Q: The target is the PX domain of Candida albicans sorting nexin-41: NDSQLQVDIINSEKLVNSSVIVYTIELSSPTTKIVVKRRYSEFKSLRDNLLKLFPTLIIPPIPEKHSILSYLLNTINHSHEISIIEMRKRYFKMFLDDLIFQSDYKLKNCPLLHKFFDPNYELC

The starting antibody Fv, numbered sequentially along each chain, is: VH: EVQLVQSGAEVKKPGSSVKVSCKASGYNFTKLFLHWVRQAPGQGLEWIGEIVAFDDTIKYNQKFKDRATLTVDKSTSTAYMELSSLRSEDTAVYYCARRPLPFERVEDNVWGQGTLVTVSS VL: DIQMTQSPSSVSASVGDRVTITCKASQSVYGWLAWYQQKPGKSPKLLIYKELNLQSGVPSRFSDSGSGTDFTLTISSLQPEDFATYFCQQLYSTPFTFGGGTKVEIK

Folding the sequences together gives this model.
């Protein structure tokens, strides 16, 4: 049961009349799937607030919104937007994998993590 | 071990207010997502709202927004639901309960015992 | 508001029977659904939520399944303690609405 719990970033989409990309997160087991949608700023808010609550824990990084790497890729490749989105999905998955499956129960039981997976709450 | 204990039954006149308390024990109170639900006699369940004890974030069912007030007192680990401008249709058992969360065990979810509020002239 | 339509409203069954209860949401709730059991004069009790954290407190005869709008609770072999009213609740969008309930009673 626990060995088959997974988190995946299964989709991304651009919001209507906006440049904001929303990522679809799926938590799944063999019998159940739940889905929540989060944008970059909500991942950043989660990480920033976890660092405030747990200043001595190593929290995995997320990609910078306007990194030098992102800029260089944008200038070199016409399909750059797709590559950046796929890179972000990979990093967001790695970030969530660490938070959810890390043995430190303090992170697992944190109200901020619960809010992040709750579709009714936004992290600002 | 894990408990939510509510205040006792109340009889109220139309137009008055009621404040139901819900004391938590066996929890880290600041981790609670606590919701309030009512059940009129012989009827189903109606969600009133919820409060996140960690940061006092509140969501109300719009049906109750103008009459319901949810609060918490962290020092006593107690949540409160106040309903004003009572009508006979507000006669129900009022429950506080821990809202189900995806990373918590089912057995850690508990409901208070319920508080009967009777509104009669 | 998301409407939860629960069926049947009641079922008459014997010990050992297989009982199936359905909930249909008026729009997708993306798996955010809980099942409760309520006995007369008692508070509701959370029975199943998100199978992601199944614990020893839930008898194995209870299972759920479902997709975005259609959800099913199954009791594989009804026991005397299972005669109760069952409710679903969607936890996707406030207000977190409940189904109308299904009363499971002795035939």
């Amino acid at each position: 049961n626990d060995s088959q719990l997974q988190v995946d970033i299964i989709n991304s989409e651009k919001l209507v009349n906006s440049s904001v990309i929303v990522y679809t997160i799926e938590l799944s087991s063999p019998t159940t799937k739940i889905v929540v949608k989060r944008r970059y700023s909500e991942f950043k808010s989660l990480r920033d607030n976890l660092l405030k609550l747990f200043p001595t824990l190593i929290i995995p990084p997320i990609p910078e919104k306007h990194s030098i790497l992102s800029y260089l890729l944008n200038t070199i490749n016409h399909s750059h937007e797709i590559s950046i989105i796929e890179m972000r999905k990979r990093y967001f998955k790695m970030f969530l994998d660490d938070l959810i499956f890390q043995s430190d129960y303090k992170l697992k039981n944190c109200p901020l993590l619960h809010k992040f997976f709750d579709p009714n709450y936004e992290l600002c | 071990e894990v408990q939510l204990v509510q205040s006792g039954a109340e009889v109220k006149k139309p137009g008055s207010s009621v404040k139901v308390s819900c004391k938590a024990s066996g929890y880290n109170f600041t981790k609670l997502f606590l919701h309030w639900v009512r059940q009129a006699p012989g009827q189903g369940l109606e969600w009133i709202g919820e409060i996140v004890a960690f940061d006092d974030t509140i969501k109300y069912n719009q049906k109750f927004k103008d009459r319901a007030t949810l609060t918490v007192d962290k020092s006593t680990s107690t949540a409160y639901m106040e309903l004003s401008s009572l009508r006979s249709e507000d006669t129900a058992v009022y429950y506080c309960a821990r809202r189900p969360l995806p990373f918590e065990r089912v057995e850690d979810n508990v409901w208070g015992q319920g508080t009967l509020v009777t509104v009669s002239s | 508001d998301i409407q939860m339509t629960q069926s049947p409203s009641s079922v008459s069954a014997s010990v050992g029977d297989r009982v199936t209860i359905t909930c249909k949401a008026s729009q997708s709730v993306y798996g955010w659904l809980a099942w409760y059991q309520q006995k007369p004069g008692k508070s509701p009790k959370l029975l199943i939520y998100k199978e992601l954290n199944l614990q020893s407190g839930v008898p194995s005869r209870f299972s759920d399944s479902g997709s975005g709008t259609d959800f099913t609770l199954t009791i594989s072999s009804l026991q005397p303690e299972d005669f109760a009213t069952y409710f679903c609740q969607q936890l996707y969008s406030t207000p977190f609405t409940f189904g109308g309930g299904t009363k499971v009673e002795i035939k």

A: All structures and outcomes here are computed predictions, not measurements.

Q: Does changing heavy-chain phenylalanine 103 to leucine and light-chain glutamate 51 to alanine enhance binding?

A: No, predicted binding is about the same, so the starting design remains the current lead. Phe103 packs against target Leu27, Ile100, His114 and Phe117, while leucine keeps only His114. Ala51 trades a hydrogen bond to target Thr31 for packing against Ile34, which may offset that loss.

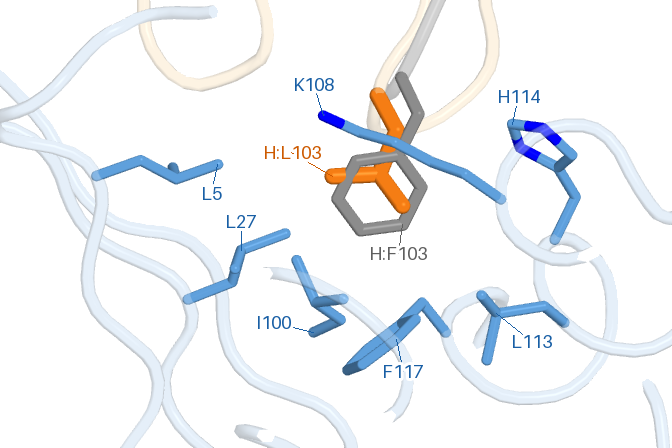
Heavy-chain phenylalanine 103 (gray) to leucine (orange), with target residues including Leu27, Ile100, His114 and Phe117 in blue. In every panel, a dashed line is a polar contact in that particular model; the discussion ignores those that don't recur across predictions.

Q: Should light-chain glycine 31 to threonine and glutamate 51 to aspartate go into affinity maturation?

A: No; they seem to undermine predicted binding severely, leaving no reliable pose. Gly31 grazes target Lys33 and Ile34, where threonine may not fit, and the shorter aspartate might miss target Thr31.

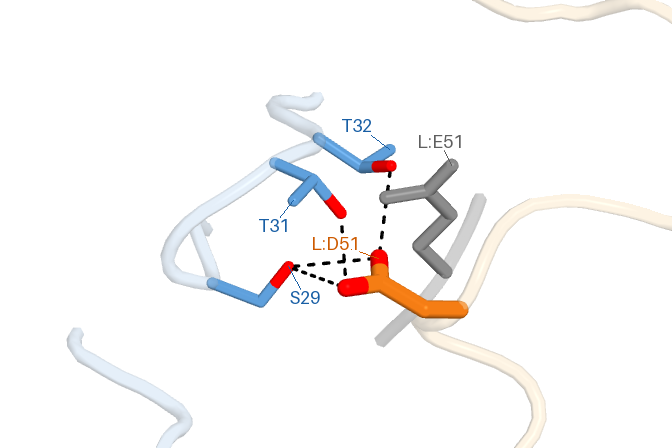
Light-chain glutamate 51 to aspartate, beside target Ser29, Thr31 and Thr32.

Q: What happens to target engagement with heavy-chain aspartate 55 to glutamate, arginine 99 to alanine and phenylalanine 103 to glutamine?

A: Much weaker engagement is predicted, with the pose uncertain. Asp55 and Arg99 form salt bridges with target Lys115 and Asp118, respectively. This mutant lengthens one partner, removes the other's charge and makes a hydrophobic contact polar; any of these could hurt.

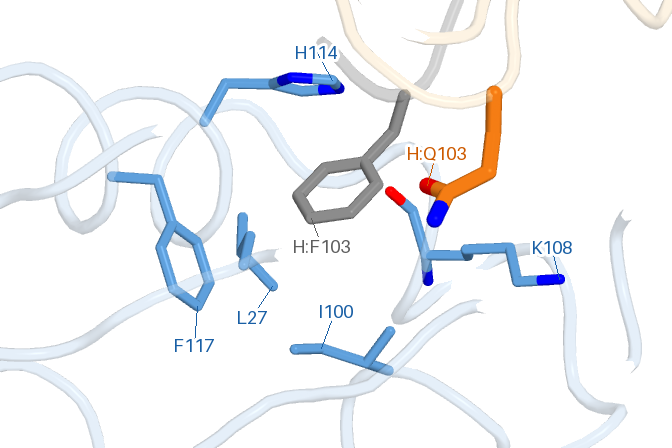
Heavy-chain phenylalanine 103 to glutamine, overlaid on the lead's pose near target Leu27, Ile100 and Phe117.

Q: Do heavy-chain proline 102 to valine and light-chain tryptophan 32 to methionine enhance binding?

A: No, modelled binding is essentially unaltered, and the lead stays. Methionine keeps target Ile34 but loses tryptophan's contacts with Phe117, Pro119 and the Val35 backbone. Val102 packs against target Ile34, which proline only brushes, perhaps compensating.

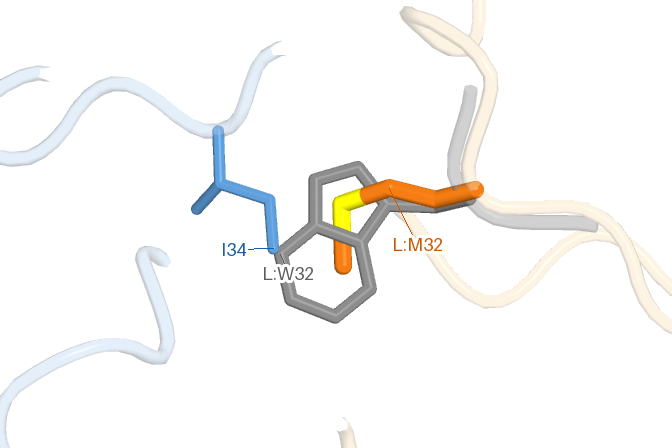
Light-chain tryptophan 32 to methionine beside target Ile34, with the lead overlaid on the mutant's pose.

Q: Should heavy-chain lysine 31 to aspartate be carried forward?

A: Yes; it boosts predicted binding, and this mutant becomes the current lead. Lysine rests against target Pro111, whereas aspartate only skims Asn109 and Pro111, so contacts don't explain the gain. A negative charge may better suit a stretch bearing target Lys108 and Lys115.

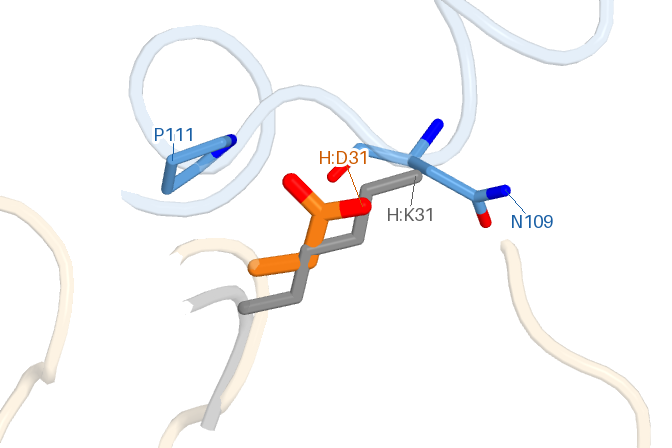
Heavy-chain lysine 31 to aspartate, near target Asn109 and Pro111.

Q: Predict the consequence of heavy-chain aspartate 31 to asparagine, arginine 99 to tryptophan and phenylalanine 103 to tyrosine.

A: Engagement is expected to be far weaker, and no dependable pose emerges. Asparagine drops the new charge, tryptophan cannot form the salt bridge to target Asp118, and tyrosine brings a hydroxyl to a largely hydrophobic patch. Their effects can't be separated.

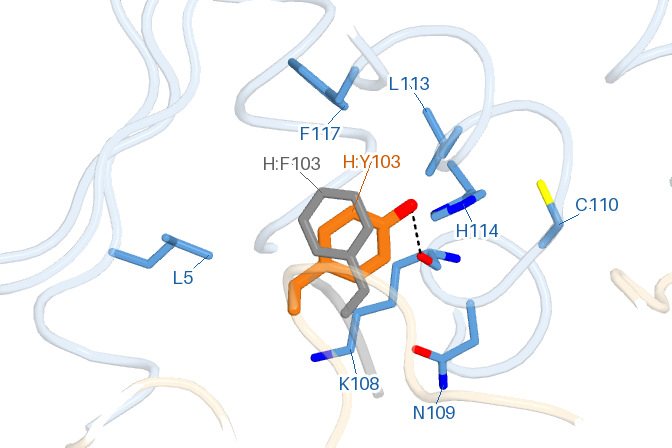
Heavy-chain phenylalanine 103 to tyrosine, near target Leu113, His114 and Phe117.

Q: Does the mutant with heavy-chain leucine 101 to serine and light-chain tyrosine 92 to leucine bind better?

A: No, predicted binding falls sharply, and its placement is unclear. In the lead, Leu101 lies against target His114, while Tyr92 covers target Pro119 and hydrogen-bonds through its backbone to Asn120. A polar serine and a ringless leucine may pack poorly there.

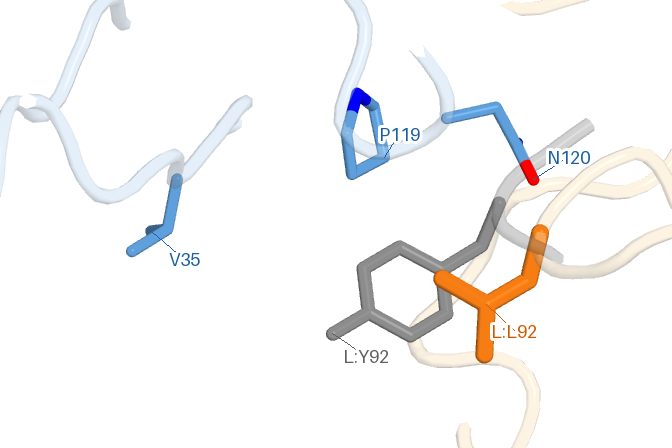
Light-chain tyrosine 92 to leucine, near target Val35, Pro119 and Asn120.

Q: Do heavy-chain phenylalanine 33 to leucine and light-chain glycine 31 to tryptophan belong in affinity maturation?

A: No; they greatly undermine modelled binding, with no trustworthy pose. Phe33 touches target Pro111, His114, Lys115 and Tyr121, a surface leucine may not span. Gly31 sits by target Thr32 and Lys33, where tryptophan could clash.

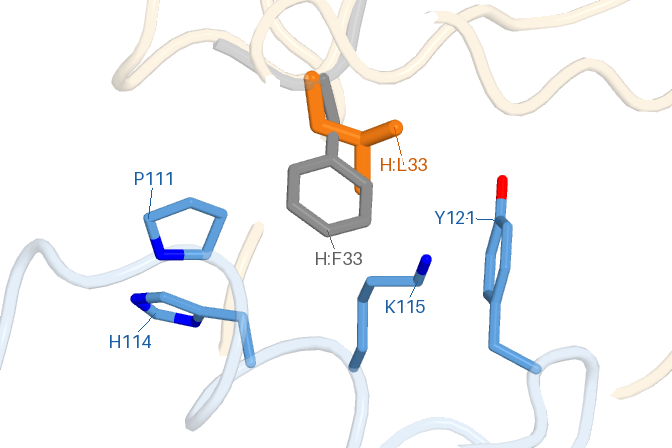
Heavy-chain phenylalanine 33 to leucine, overlaid on the lead's pose near target Pro111, His114, Lys115 and Tyr121.

Q: What follows from heavy-chain aspartate 55 to serine and lysine 59 to glycine, plus light-chain asparagine 53 to serine?

A: Much weaker predicted engagement, without a settled pose. Serine cannot keep Asp55's salt bridge to target Lys115, and glycine removes the side chain that hydrogen-bonds to the target Asn120 backbone and lies along Tyr121. Asn53 only grazes target Asp2, so it may matter less.

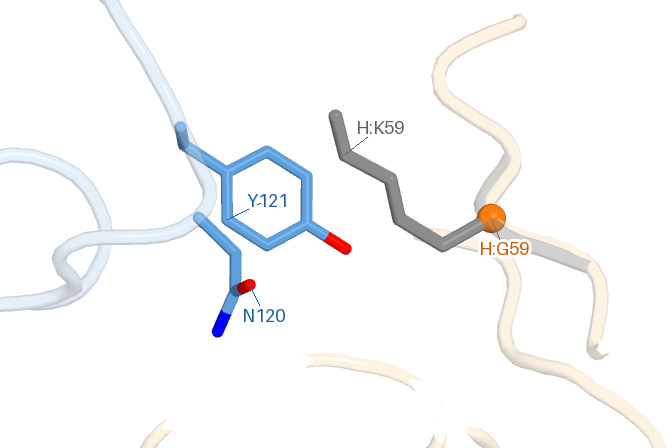
Heavy-chain lysine 59 to glycine, overlaid on the lead's pose near target Asn120 and Tyr121.

Q: Is binding enhanced by heavy-chain arginine 99 to glutamate with light-chain leucine 52 to valine and glutamine 55 to tyrosine?

A: No, computed binding drops steeply, and the pose is unresolved. Glutamate probably repels target Asp118, which arginine attracts. The other changes may contribute, since Leu52 contacts target Leu5 and Gln55 brushes target Asn1.

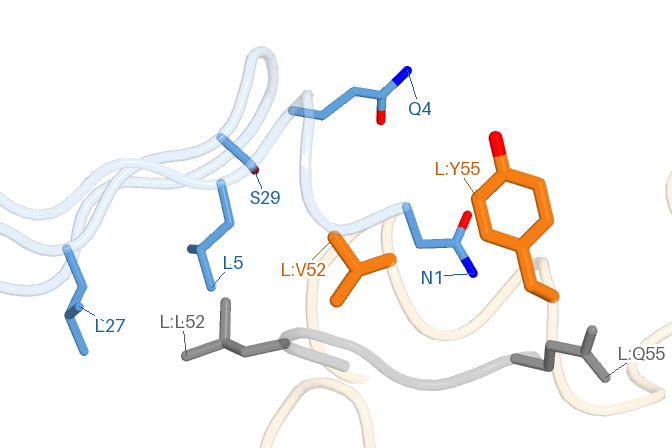
Light-chain leucine 52 to valine and glutamine 55 to tyrosine, overlaid on the lead's pose near target Asn1, Leu5 and Leu27.

Q: Should heavy-chain phenylalanine 33 to glutamate, with light-chain glycine 31 to aspartate and leucine 52 to asparagine, go forward?

A: No; predicted binding suffers badly, with no reliable complex. Phe33's broad packing around target His114 and Leu52's contact with target Leu5 both pass to polar groups, which are costly to bury. Aspartate may also crowd the space beside target Lys33.

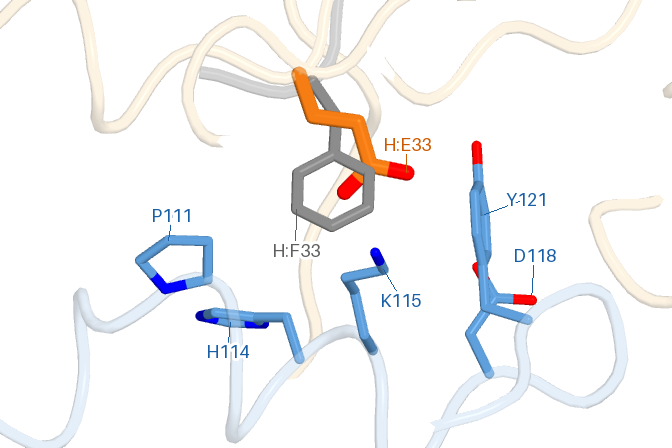
Heavy-chain phenylalanine 33 to glutamate, overlaid on the lead's pose near target His114, Lys115, Asp118 and Tyr121.

Q: Predict the effect of heavy-chain threonine 30 to aspartate and light-chain threonine 94 to serine.

A: Weaker engagement is expected, so the lead holds. Position 30 still skims target Pro111, and position 94 keeps its backbone hydrogen bond to target Asn120. The contacts don't account for the decline.

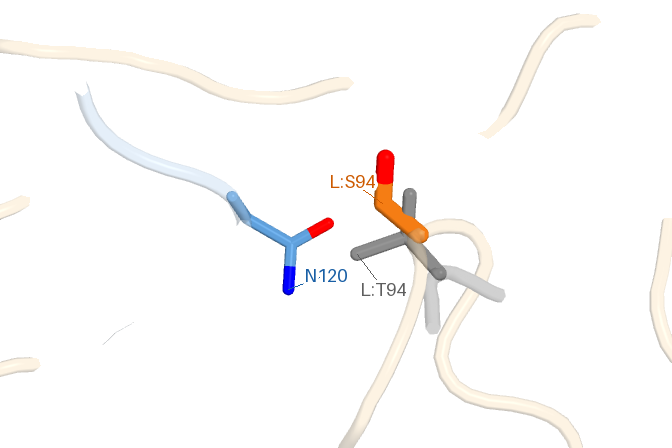
Light-chain threonine 94 to serine, beside target Asn120.

Q: Do heavy-chain valine 52 to leucine and aspartate 55 to asparagine enhance binding?

A: No, they greatly reduce predicted binding and leave the pose in doubt. Val52 sits against target Tyr121, where leucine may be too long, and neutral asparagine cannot preserve the salt bridge to target Lys115.

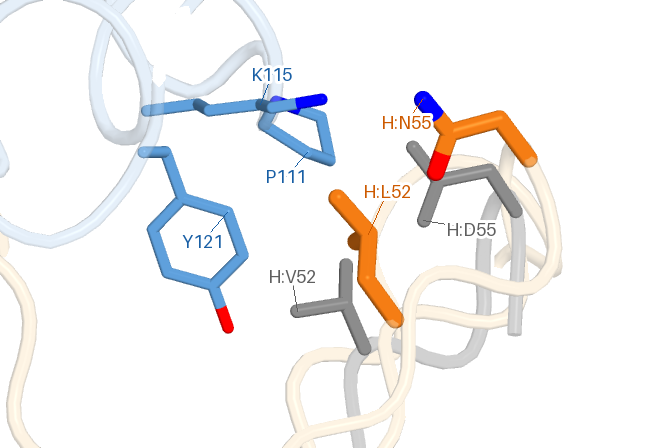
Heavy-chain valine 52 to leucine and aspartate 55 to asparagine, near target Pro111, Lys115 and Tyr121.

Q: Should maturation include heavy-chain aspartate 31 to phenylalanine with light-chain leucine 54 to phenylalanine and tyrosine 92 to serine?

A: No; modelled binding is far poorer, with no firm placement. Phe31 replaces the charge near target Asn109 and Pro111 with bulk, and Ser92 lacks the ring that covers target Pro119. Leu54 has no consistent target contact, so any effect there may be indirect.

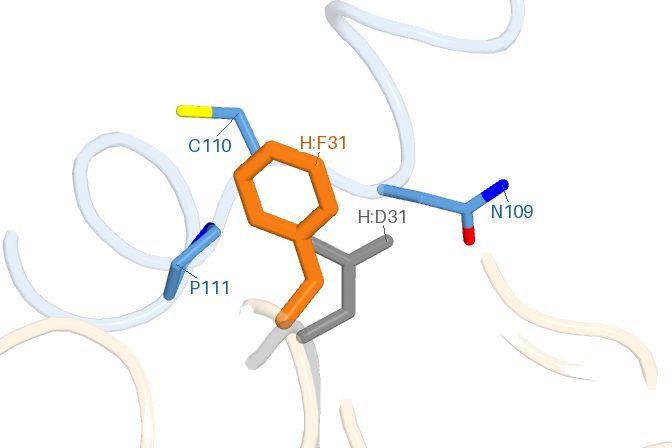
Heavy-chain aspartate 31 to phenylalanine, near target Asn109, Cys110 and Pro111.

Q: How does engagement respond to light-chain tryptophan 32 to tyrosine and glutamate 51 to alanine?

A: It is predicted to strengthen, and this mutant becomes the current lead. Tyrosine keeps tryptophan's packing against target Ile34 and Pro119 and adds hydrogen bonds to the Val35 and Phe117 backbones, plausibly through its hydroxyl. Glu51 has no steady contact by this stage; alanine grazes target Leu5 and Thr32, while light-chain Leu52 loses target Leu5. Neither change is tested alone.

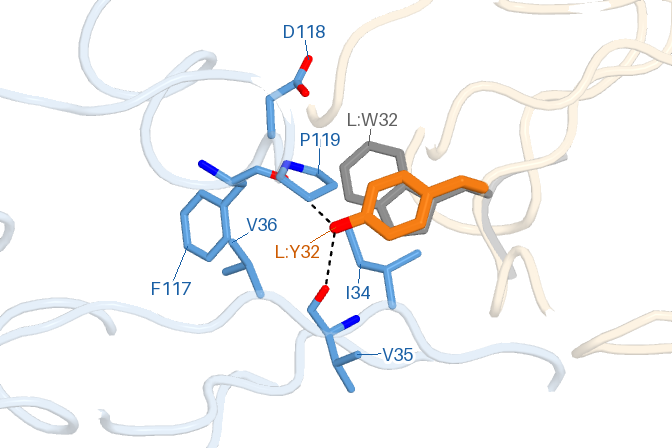
Light-chain tryptophan 32 to tyrosine, near target Ile34, Val35, Phe117 and Pro119.

Q: Do heavy-chain leucine 101 to alanine and glutamate 104 to glutamine, with light-chain lysine 50 to glutamate, enhance binding?

A: Yes, predicted binding improves, making this the current lead. Ala101 retains target His114, and Gln104 brushes target Asn109 and His114, where glutamate has no stable contact. Glu50 hydrogen-bonds to target Thr32, which lysine merely leans on. Light-chain Ala51 gains packing against target Ile34, and light-chain Leu52 against target Leu5 and Ser28. That loop may seat better, though the three changes share the credit.

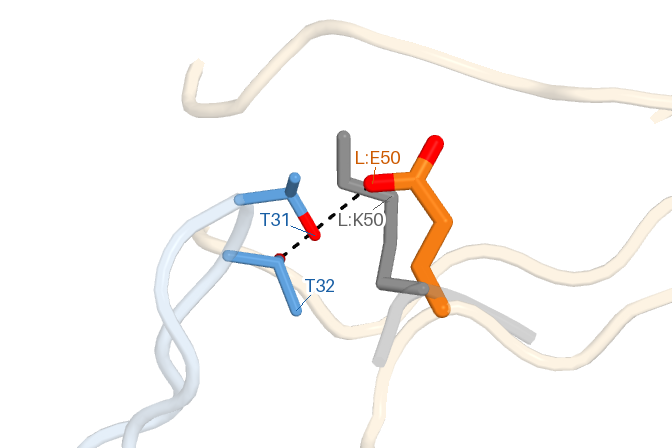
Light-chain lysine 50 to glutamate, beside target Thr31 and Thr32.

Q: Which design is best overall?

A: That mutant, predicted to bind far better than the start, with a confidently modelled interface. It carries heavy-chain Asp31, Ala101 and Gln104 and light-chain Tyr32, Glu50 and Ala51: VH: EVQLVQSGAEVKKPGSSVKVSCKASGYNFTDLFLHWVRQAPGQGLEWIGEIVAFDDTIKYNQKFKDRATLTVDKSTSTAYMELSSLRSEDTAVYYCARRPAPFQRVEDNVWGQGTLVTVSS VL: DIQMTQSPSSVSASVGDRVTITCKASQSVYGYLAWYQQKPGKSPKLLIYEALNLQSGVPSRFSDSGSGTDFTLTISSLQPEDFATYFCQQLYSTPFTFGGGTKVEIK

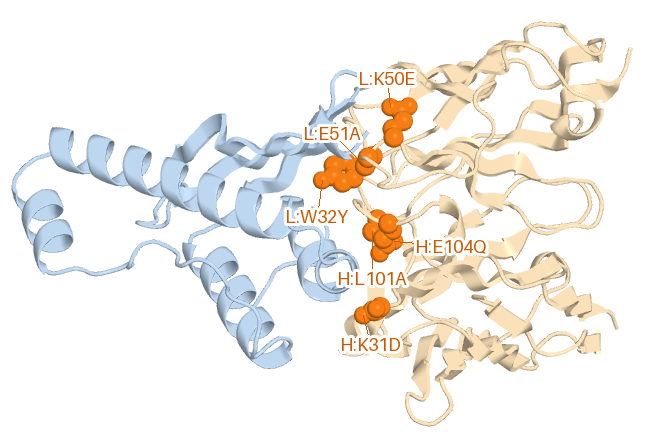
The final complex, target pale blue and binder pale orange, with side chains that differ from the start as orange spheres.

Q: What does this target want from a binder?

A: The predictions favor heavy-chain Asp55 and Arg99 as charge partners for target Lys115 and Asp118, with heavy-chain Phe33, Val52 and Lys59 packed around target Tyr121. Heavy-chain position 103 suits a hydrophobic side chain, and position 31 prefers aspartate to lysine. On the light chain, they favor tyrosines at 32 and 92 against target Pro119, a hydrogen-bonding Glu50, nonpolar Ala51 and Leu52, and Gly31, whose backbone pairs with that of target Lys33 in the best design.

They disfavor disturbing the salt bridges, making the main hydrophobic contacts polar or enlarging light-chain Gly31, though each warning rests on mutants with several changes.